The binder covers a surface of its target, a GFA family protein from Pseudomonadota, made of an exposed strand edge, neighbouring hydrophobic side chains and a rim of charged residues.

Target sequence: MFVHCCHCTECQRQTGGAFAVNALIEADRIAVRQGAIREVMLPTESGGGLATQQCGECGAVLWMYYPGAGRGVAFLRAGTLDEPAACPPDIHIFTRSKQAWVRLPDGVLAVEGYYPMRETWPEDRFARLLAAKKAAGS

Starting binder: GLSERERALRERDRSRARLRRELAPRGLTPLFIRLGVTFVVVAIFDEEEVAERRGESRRARRRRQ

A model of the two together, with the target as the first chain:
Amino acid sequence: MFVHCCHCTECQRQTGGAFAVNALIEADRIAVRQGAIREVMLPTESGGGLATQQCGECGAVLWMYYPGAGRGVAFLRAGTLDEPAACPPDIHIFTRSKQAWVRLPDGVLAVEGYYPMRETWPEDRFARLLAAKKAAGS
Amino acid sequence: GLSERERALRERDRSRARLRRELAPRGLTPLFIRLGVTFVVVAIFDEEEVAERRGESRRARRRRQ
Repeated sequence: MFVHCCHCTECQRQTGGAFAVNALIEADRIAVRQGAIREVMLPTESGGGLATQQCGECGAVLWMYYPGAGRGVAFLRAGTLDEPAACPPDIHIFTRSKQAWVRLPDGVLAVEGYYPMRETWPEDRFARLLAAKKAAGS
Repeated sequence: GLSERERALRERDRSRARLRRELAPRGLTPLFIRLGVTFVVVAIFDEEEVAERRGESRRARRRRQ
């Protein structure tokens, strides 16, 4: 649906890198073809927790569910794809904590914090987000 | 040995190609996560979405008009 590059300090801590690239996708579009997933809950300041989905063998975090989006919307770690270049960021968020040595690309939206999703996403992609959230909430 | 490994890679490639052909008429494309030889996850994307990000989206955008 949409690809975030998040520069917040929590994403830096979670990855041990400068940012996290999360591709938002309907949870029912992810299938485990071989192997096992282990869910590991991380505490959050909100208290809602972060439900990370990890490879059961190596512990790599592959996707996660955020409380505000529900379990119908997966935040897929784009860096775990065989072809991560298929998911370049649509937006850079939380740039107020971006590492100074990271240069943002020209022509890509960047914001200091969060952004208004309805006004920013293509209409058809935002409709998918709402549908995915409602399907899981029912 | 190496011939067993080569057969496994060829079967993987055929399996991926079949899935791509199956999904393409629906406007969908698979992206894969593979960790080692024993772990495979598939994420199903809209083909238009992937093409747009790769700079290939103008044909799909015209279809919407």

The binder runs helix, strand, loop, strand, helix. Its second strand pairs with the target backbone between Arg29 and Gln34, both strands supply nonpolar packing, and the helices form salt bridges. Each variant is made from, and compared with, the best design so far, called the template. All structures and effects on binding are computational predictions, not measurements.

## Variant 1: Asp46Pro and Arg53Lys

The predicted interaction between the target and the Asp46Pro, Arg53Lys variant suffers greatly. In the template, binder Asp46, ending the second strand, pairs with target Arg29 and Arg128, while Arg53, in the second helix, pairs with target Asp90. The variant cannot be placed reliably, but proline removes a charge and a backbone NH, either of which could matter.

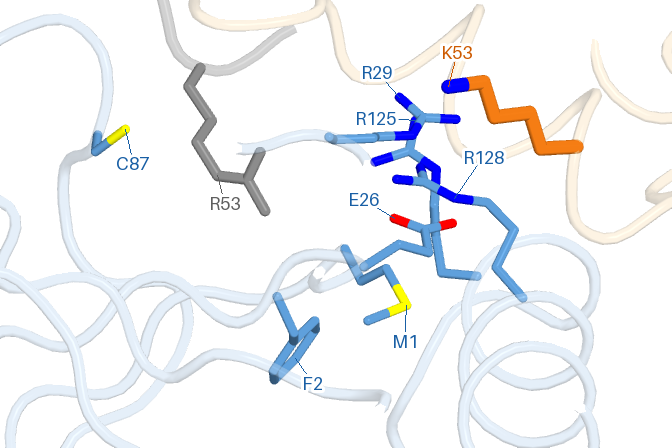
Arg53Lys, overlaid on the template pose near target Met1, Cys87 and Arg125, with the old side chain gray, the new one orange and target residues blue. Throughout, dashed lines are the polar contacts of just the one model drawn; the text follows the consensus of the predictions, so the two can differ.

## Variant 2: Ile44Glu and Arg54Ile

When Ile44Glu and Arg54Ile are introduced, the modelled complex is weaker. The binder's second-strand Ile44 normally rests against target Arg29, and its second-helix Arg54 forms a salt bridge with target Glu83. Isoleucine cannot keep that bridge, and the new geometry is too uncertain to show whether glutamate finds a partner.

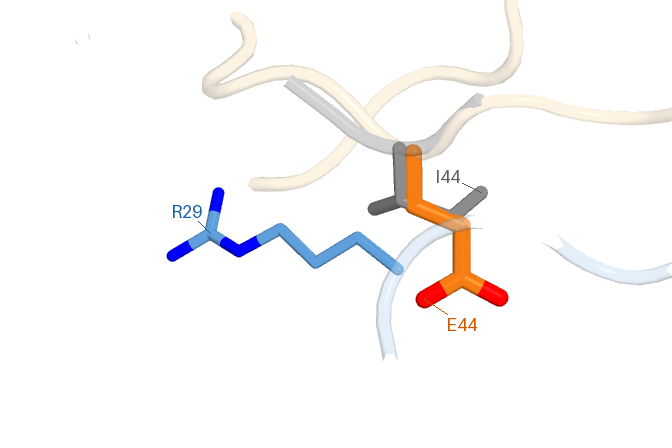
Ile44Glu beside target Arg29.

## Variant 3: Leu19Val and Asp46Asn

Predicted binding by the Leu19Val, Asp46Asn variant falls far behind the template's. Leu19, in the binder's first helix, only grazes target Arg33. Asparagine keeps aspartate's shape without its charge, so lost attraction to target Arg29 and Arg128 is a plausible cause, though no dependable structure confirms it.

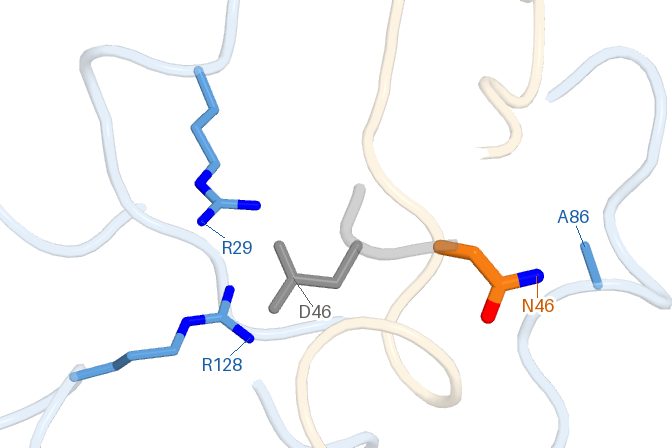
Asp46Asn, overlaid on the template pose, with target Arg29, Ala86 and Arg128.

## Variant 4: Phe39Leu and Asp46Pro

The computed result for Phe39Leu with Asp46Pro is much weaker binding. Phe39 opens the binder's second strand, lying against target Gly35, Ile37, Cys55 and Leu62, and leucine offers less surface. The arrangement is again unresolved. Three large losses now share the removal of binder Asp46, which implicates it without clearing the accompanying substitutions.

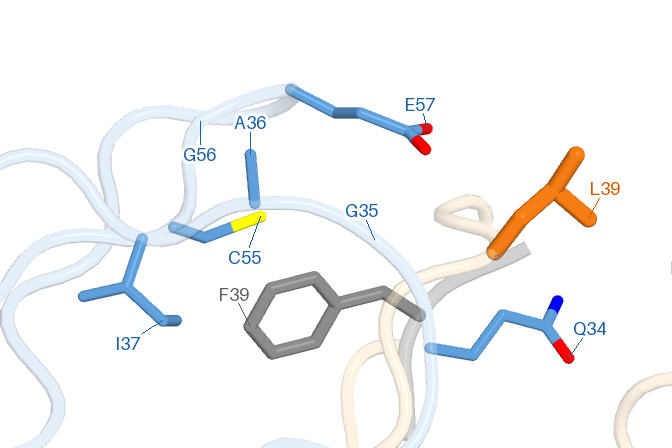
Phe39Leu near target Gly35, Ile37 and Cys55.

## Variant 5: Ala43Asn and Arg54Leu

Ala43Asn with Arg54Leu is expected to leave binding about as it is. Second-strand position 43 goes from glancing contact to a backbone hydrogen bond with target Arg29, while Leu54 gives up the bridge to target Glu83. The binder shifts: its Phe39 loses much of its packing, and its Arg5 pairs with target Glu57. Gains may offset losses, and the template stays.

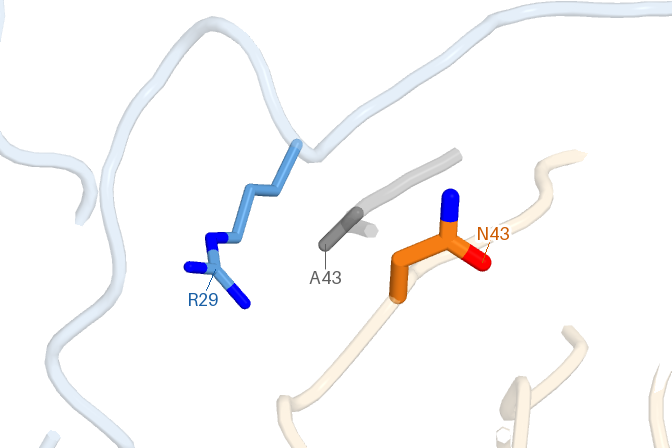
Ala43Asn beside target Arg29, with the old binder overlaid on the new pose.

## Variant 6: Ile44Val and Glu52Ala

In this model, Ile44Val and Glu52Ala appear to make a poorer binder. Valine trims the side chain touching target Arg29, and alanine removes a second-helix carboxylate that pairs with target Arg125. Without a trustworthy placement, the contacts cannot say which matters more.

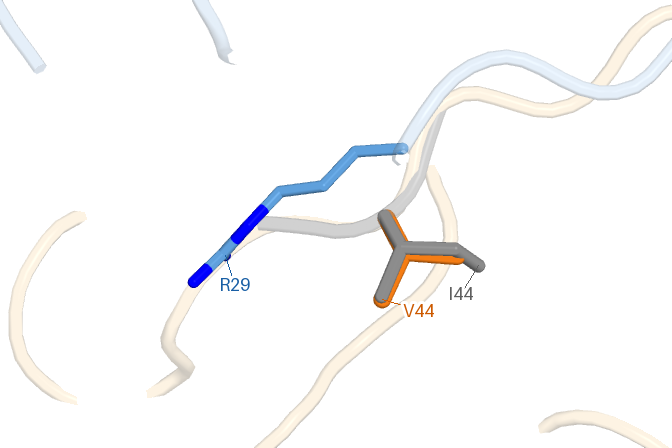
Ile44Val beside target Arg29.

## Variant 7: Leu31Asp and Thr38Ser

The modelled interaction with the target is essentially unaffected by Leu31Asp and Thr38Ser. In the binder's first strand, Leu31 touches target Leu81 and Ala86. Aspartate keeps the former contact and hydrogen-bonds to the backbone of target Glu83, perhaps offsetting repulsion from that residue and neighbouring Asp82. In the loop, serine preserves threonine's hydrogen bond to target Glu57. Neither substitution is kept.

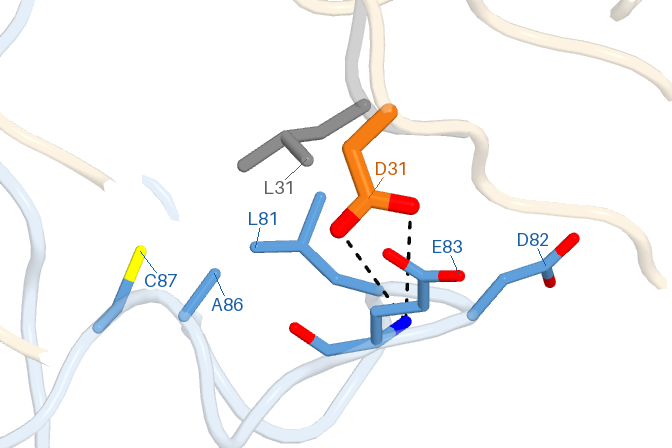
Leu31Asp among target Leu81, Asp82, Glu83 and Ala86.

## Variant 8: Val40Glu and Ile44Val

When Val40Glu and Ile44Val are introduced, the predicted complex is much tighter. Both second-strand positions keep their backbone hydrogen bonds. Binder Glu40 gives up packing against target Gln34 but adds a salt bridge to target Arg33, which binder Phe32 now touches too. Val44 no longer leans on target Arg29.

The new charge pair is the likeliest explanation, although neither substitution is tested alone. Both are carried forward into the new template.

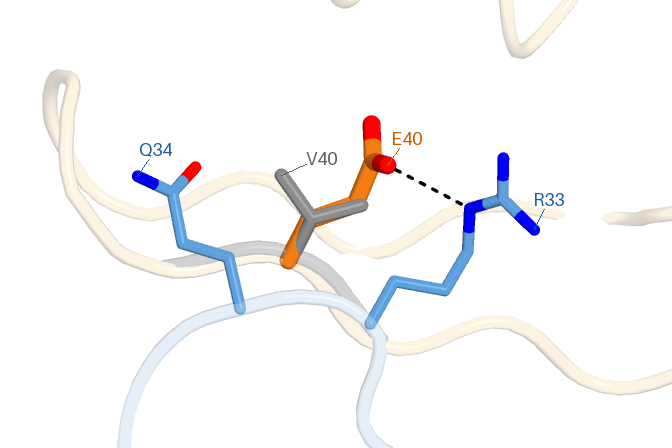
Val40Glu beside target Arg33 and Gln34.

## Variant 9: Phe32His and Ile33Val

Computed binding by the Phe32His, Ile33Val variant trails that of the template. Both sit in the first strand. Histidine keeps the backbone bond to target Asp82 but loses phenylalanine's contact with target Arg33. Valine still touches target Leu62 and Thr80 but no longer reaches Leu81. Thinner packing probably accounts for the decline.

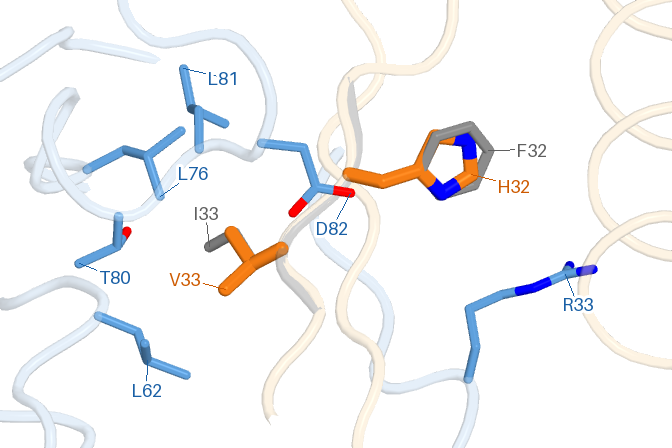
Phe32His and Ile33Val with target Arg33, Leu62, Thr80, Leu81 and Asp82.

## Variant 10: Val44Trp and Phe45Tyr

For Val44Trp with Phe45Tyr, the calculation gives far weaker binding. Tryptophan adds packing along target Arg29, Ile30 and Ala31. Next along the strand, tyrosine retains phenylalanine's contacts with target Ile25 and Cys87 but loses Leu76. A hydroxyl may be costly to bury in this nonpolar patch, or tryptophan may be too bulky. Added contacts alone do not ensure a better prediction.

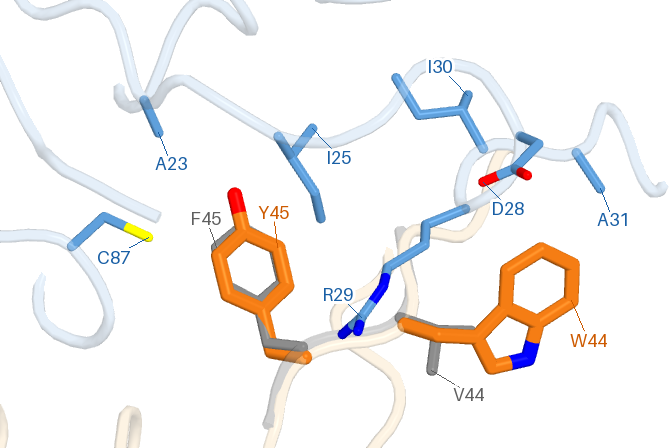
Val44Trp and Phe45Tyr with target Ile25, Arg29, Ile30, Ala31 and Cys87.

## Variant 11: Leu31Phe and Phe32Tyr

Leu31Phe with Phe32Tyr is expected to weaken binding. Binder position 31 trades target Leu81 for Glu83, a less natural partner for a nonpolar ring. Tyrosine loses the packing against target Arg33 and gains a hydrogen bond to target Asp82, while binder Arg34 loses one. As in variant 9, weaker predicted binding accompanies reduced contact with target Leu81 and Arg33.

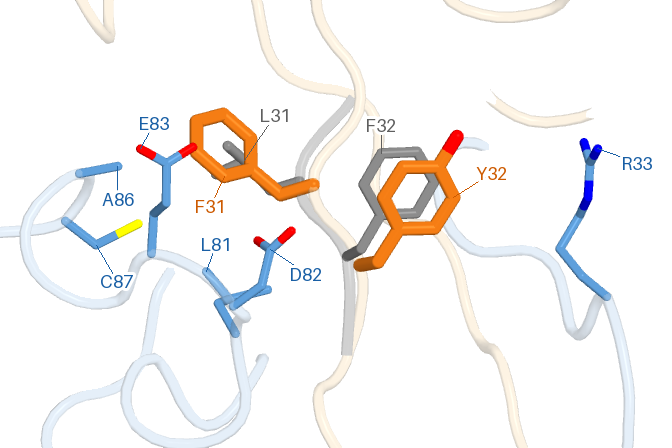
Leu31Phe and Phe32Tyr with target Arg33, Leu81, Asp82, Glu83 and Ala86.

## Variant 12: Ser15Trp and Glu49Gln

In this model, Ser15Trp and Glu49Gln leave the design much worse at binding. In the first helix, tryptophan replaces serine's hydrogen bond to target Arg33 with packing, and binder Phe32 and Val42 lose contact with that arginine. In the second helix, glutamine still touches target Arg125 but lacks glutamate's salt bridges to it and Arg128. Crowding and lost charge could both contribute.

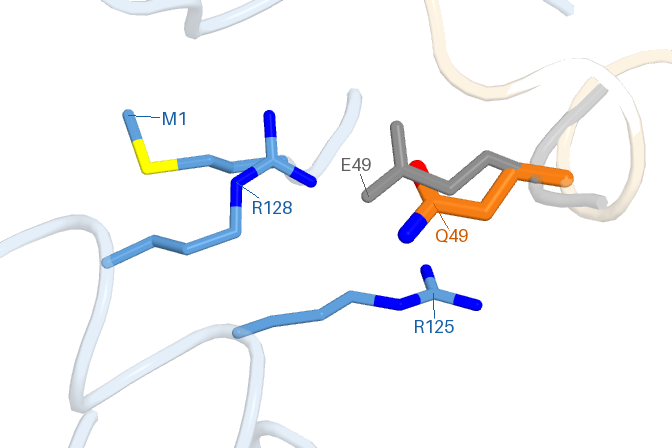
Glu49Gln with target Met1, Arg125 and Arg128.

## Variant 13: Val42Arg and Asp46Ser

The predicted interaction suffers with Val42Arg and Asp46Ser. Midway along the second strand, arginine keeps valine's contacts and adds a hydrogen bond to the backbone of target Arg29. Serine, however, only brushes target Arg29 and Arg128, and binder Glu49 loses its bridge to target Arg125. This again suggests that position 46 needs its charge.

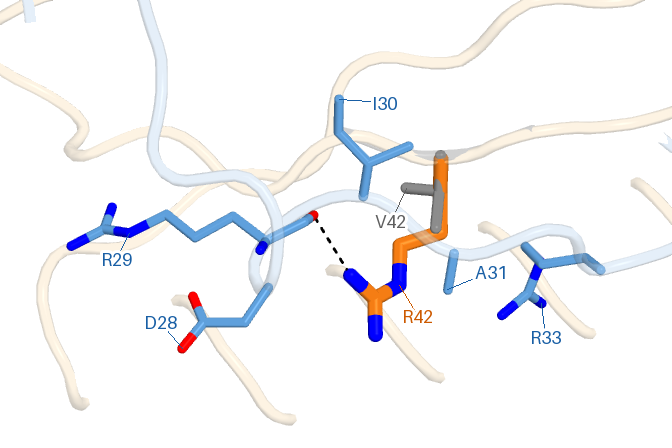
Val42Arg with target Arg29, Ala31 and Arg33.

## Variant 14: Arg16Ser and Glu49Lys

With Arg16Ser and Glu49Lys introduced, the computed complex is weaker. Serine removes the first helix's salt bridge to target Asp82. Lysine finds target Asp90, but abandons the bridges to target Arg125 and Arg128 and puts positive charge beside the former, which also loses its pairing with binder Glu52. The new bridge, even with another from binder Arg34 to target Asp82, apparently cannot compensate.

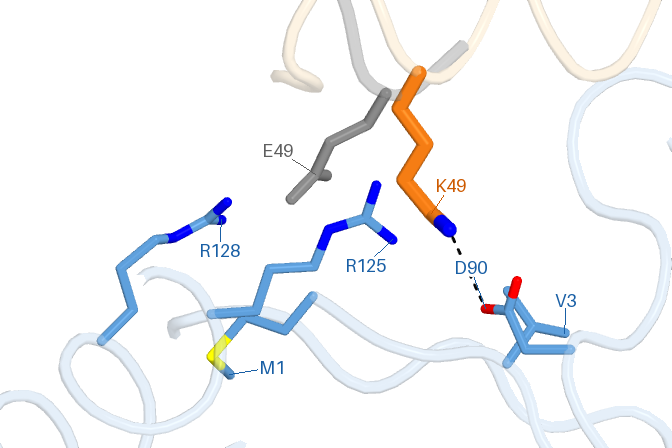
Glu49Lys with target Asp90, Arg125 and Arg128.

## Variant 15: Glu40Asp and Val44Thr

Modelled binding by the Glu40Asp, Val44Thr variant falls short of the template's. Aspartate keeps the salt bridge to target Arg33, and threonine keeps the backbone bonds to target Arg29, so local contacts do not explain the result. Elsewhere, despite some gains, binder Phe32, Ile33 and Val41 lose packing against target Arg33, Leu81 and Trp63, respectively. The strands may sit less snugly.

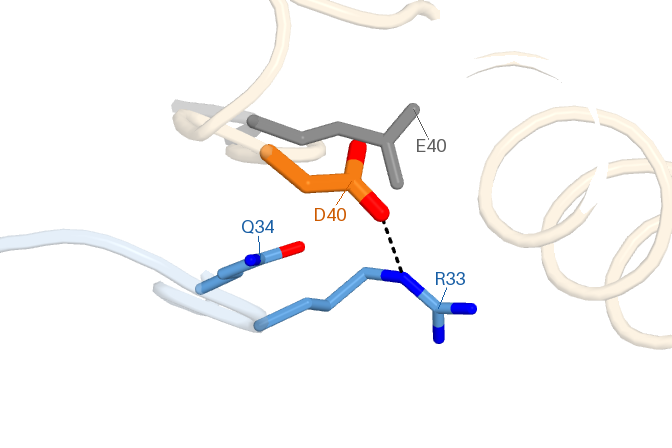
Glu40Asp beside target Arg33 and Gln34.

## Variant 16: Arg34Ser and Thr38Gly

The computed outcome for Arg34Ser with Thr38Gly is tighter binding. In the first strand, serine keeps arginine's backbone hydrogen bond to target Asp82 and adds another through its hydroxyl. In the loop, glycine exchanges threonine's bond to target Glu57 for a backbone pairing with target Gly35, perhaps because it can adopt angles that threonine cannot. Binder Glu49 also regains a hydrogen bond to the backbone of target Met1. Both substitutions are kept, with their separate shares unknown.

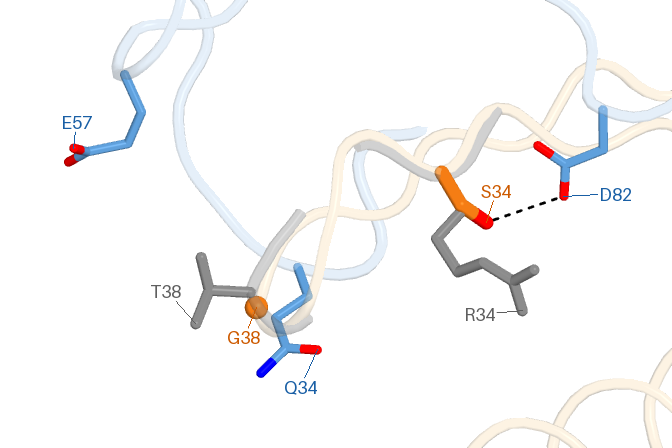
Arg34Ser and Thr38Gly with target Gln34, Glu57 and Asp82.

## What this target wants

The best design overall is variant 16, which carries Arg34Ser, Thr38Gly, Val40Glu and Ile44Val and is predicted to bind far better than the start.

Final binder: GLSERERALRERDRSRARLRRELAPRGLTPLFISLGVGFEVVAVFDEEEVAERRGESRRARRRRQ

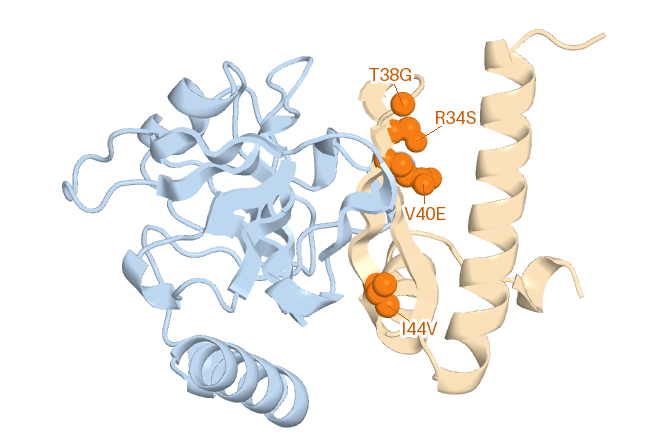
The final complex, with the target pale blue, the binder pale orange and side chains that differ from the start as orange spheres.

The predictions favor a binder that pairs with the target's strand edge through the backbone at positions 38, 40, 42 and 44. Hydrophobic side chains support this pairing: binder Leu31 and Ile33 on target Leu81, Phe39 on target Ile37 and Leu62, Val41 on target Trp63, and Phe45 on target Ile25 and Leu76.

Around that core, they favor acidic side chains facing the target's arginines: binder Glu40 for target Arg33, and binder Asp46, Glu49 and Glu52 for the target's Arg29, Arg125 and Arg128 cluster. Binder Arg16 and Ser34 suit target Asp82, while glycine suits loop position 38 and valine suffices at 44.

They argue against removing or reversing those negative charges, especially at binder positions 46 and 49, against disturbing the packing at 31 to 33, and against adding bulk at 15 and 44 or a hydroxyl at 45. Because every variant changes two residues, each single-position preference remains an inference.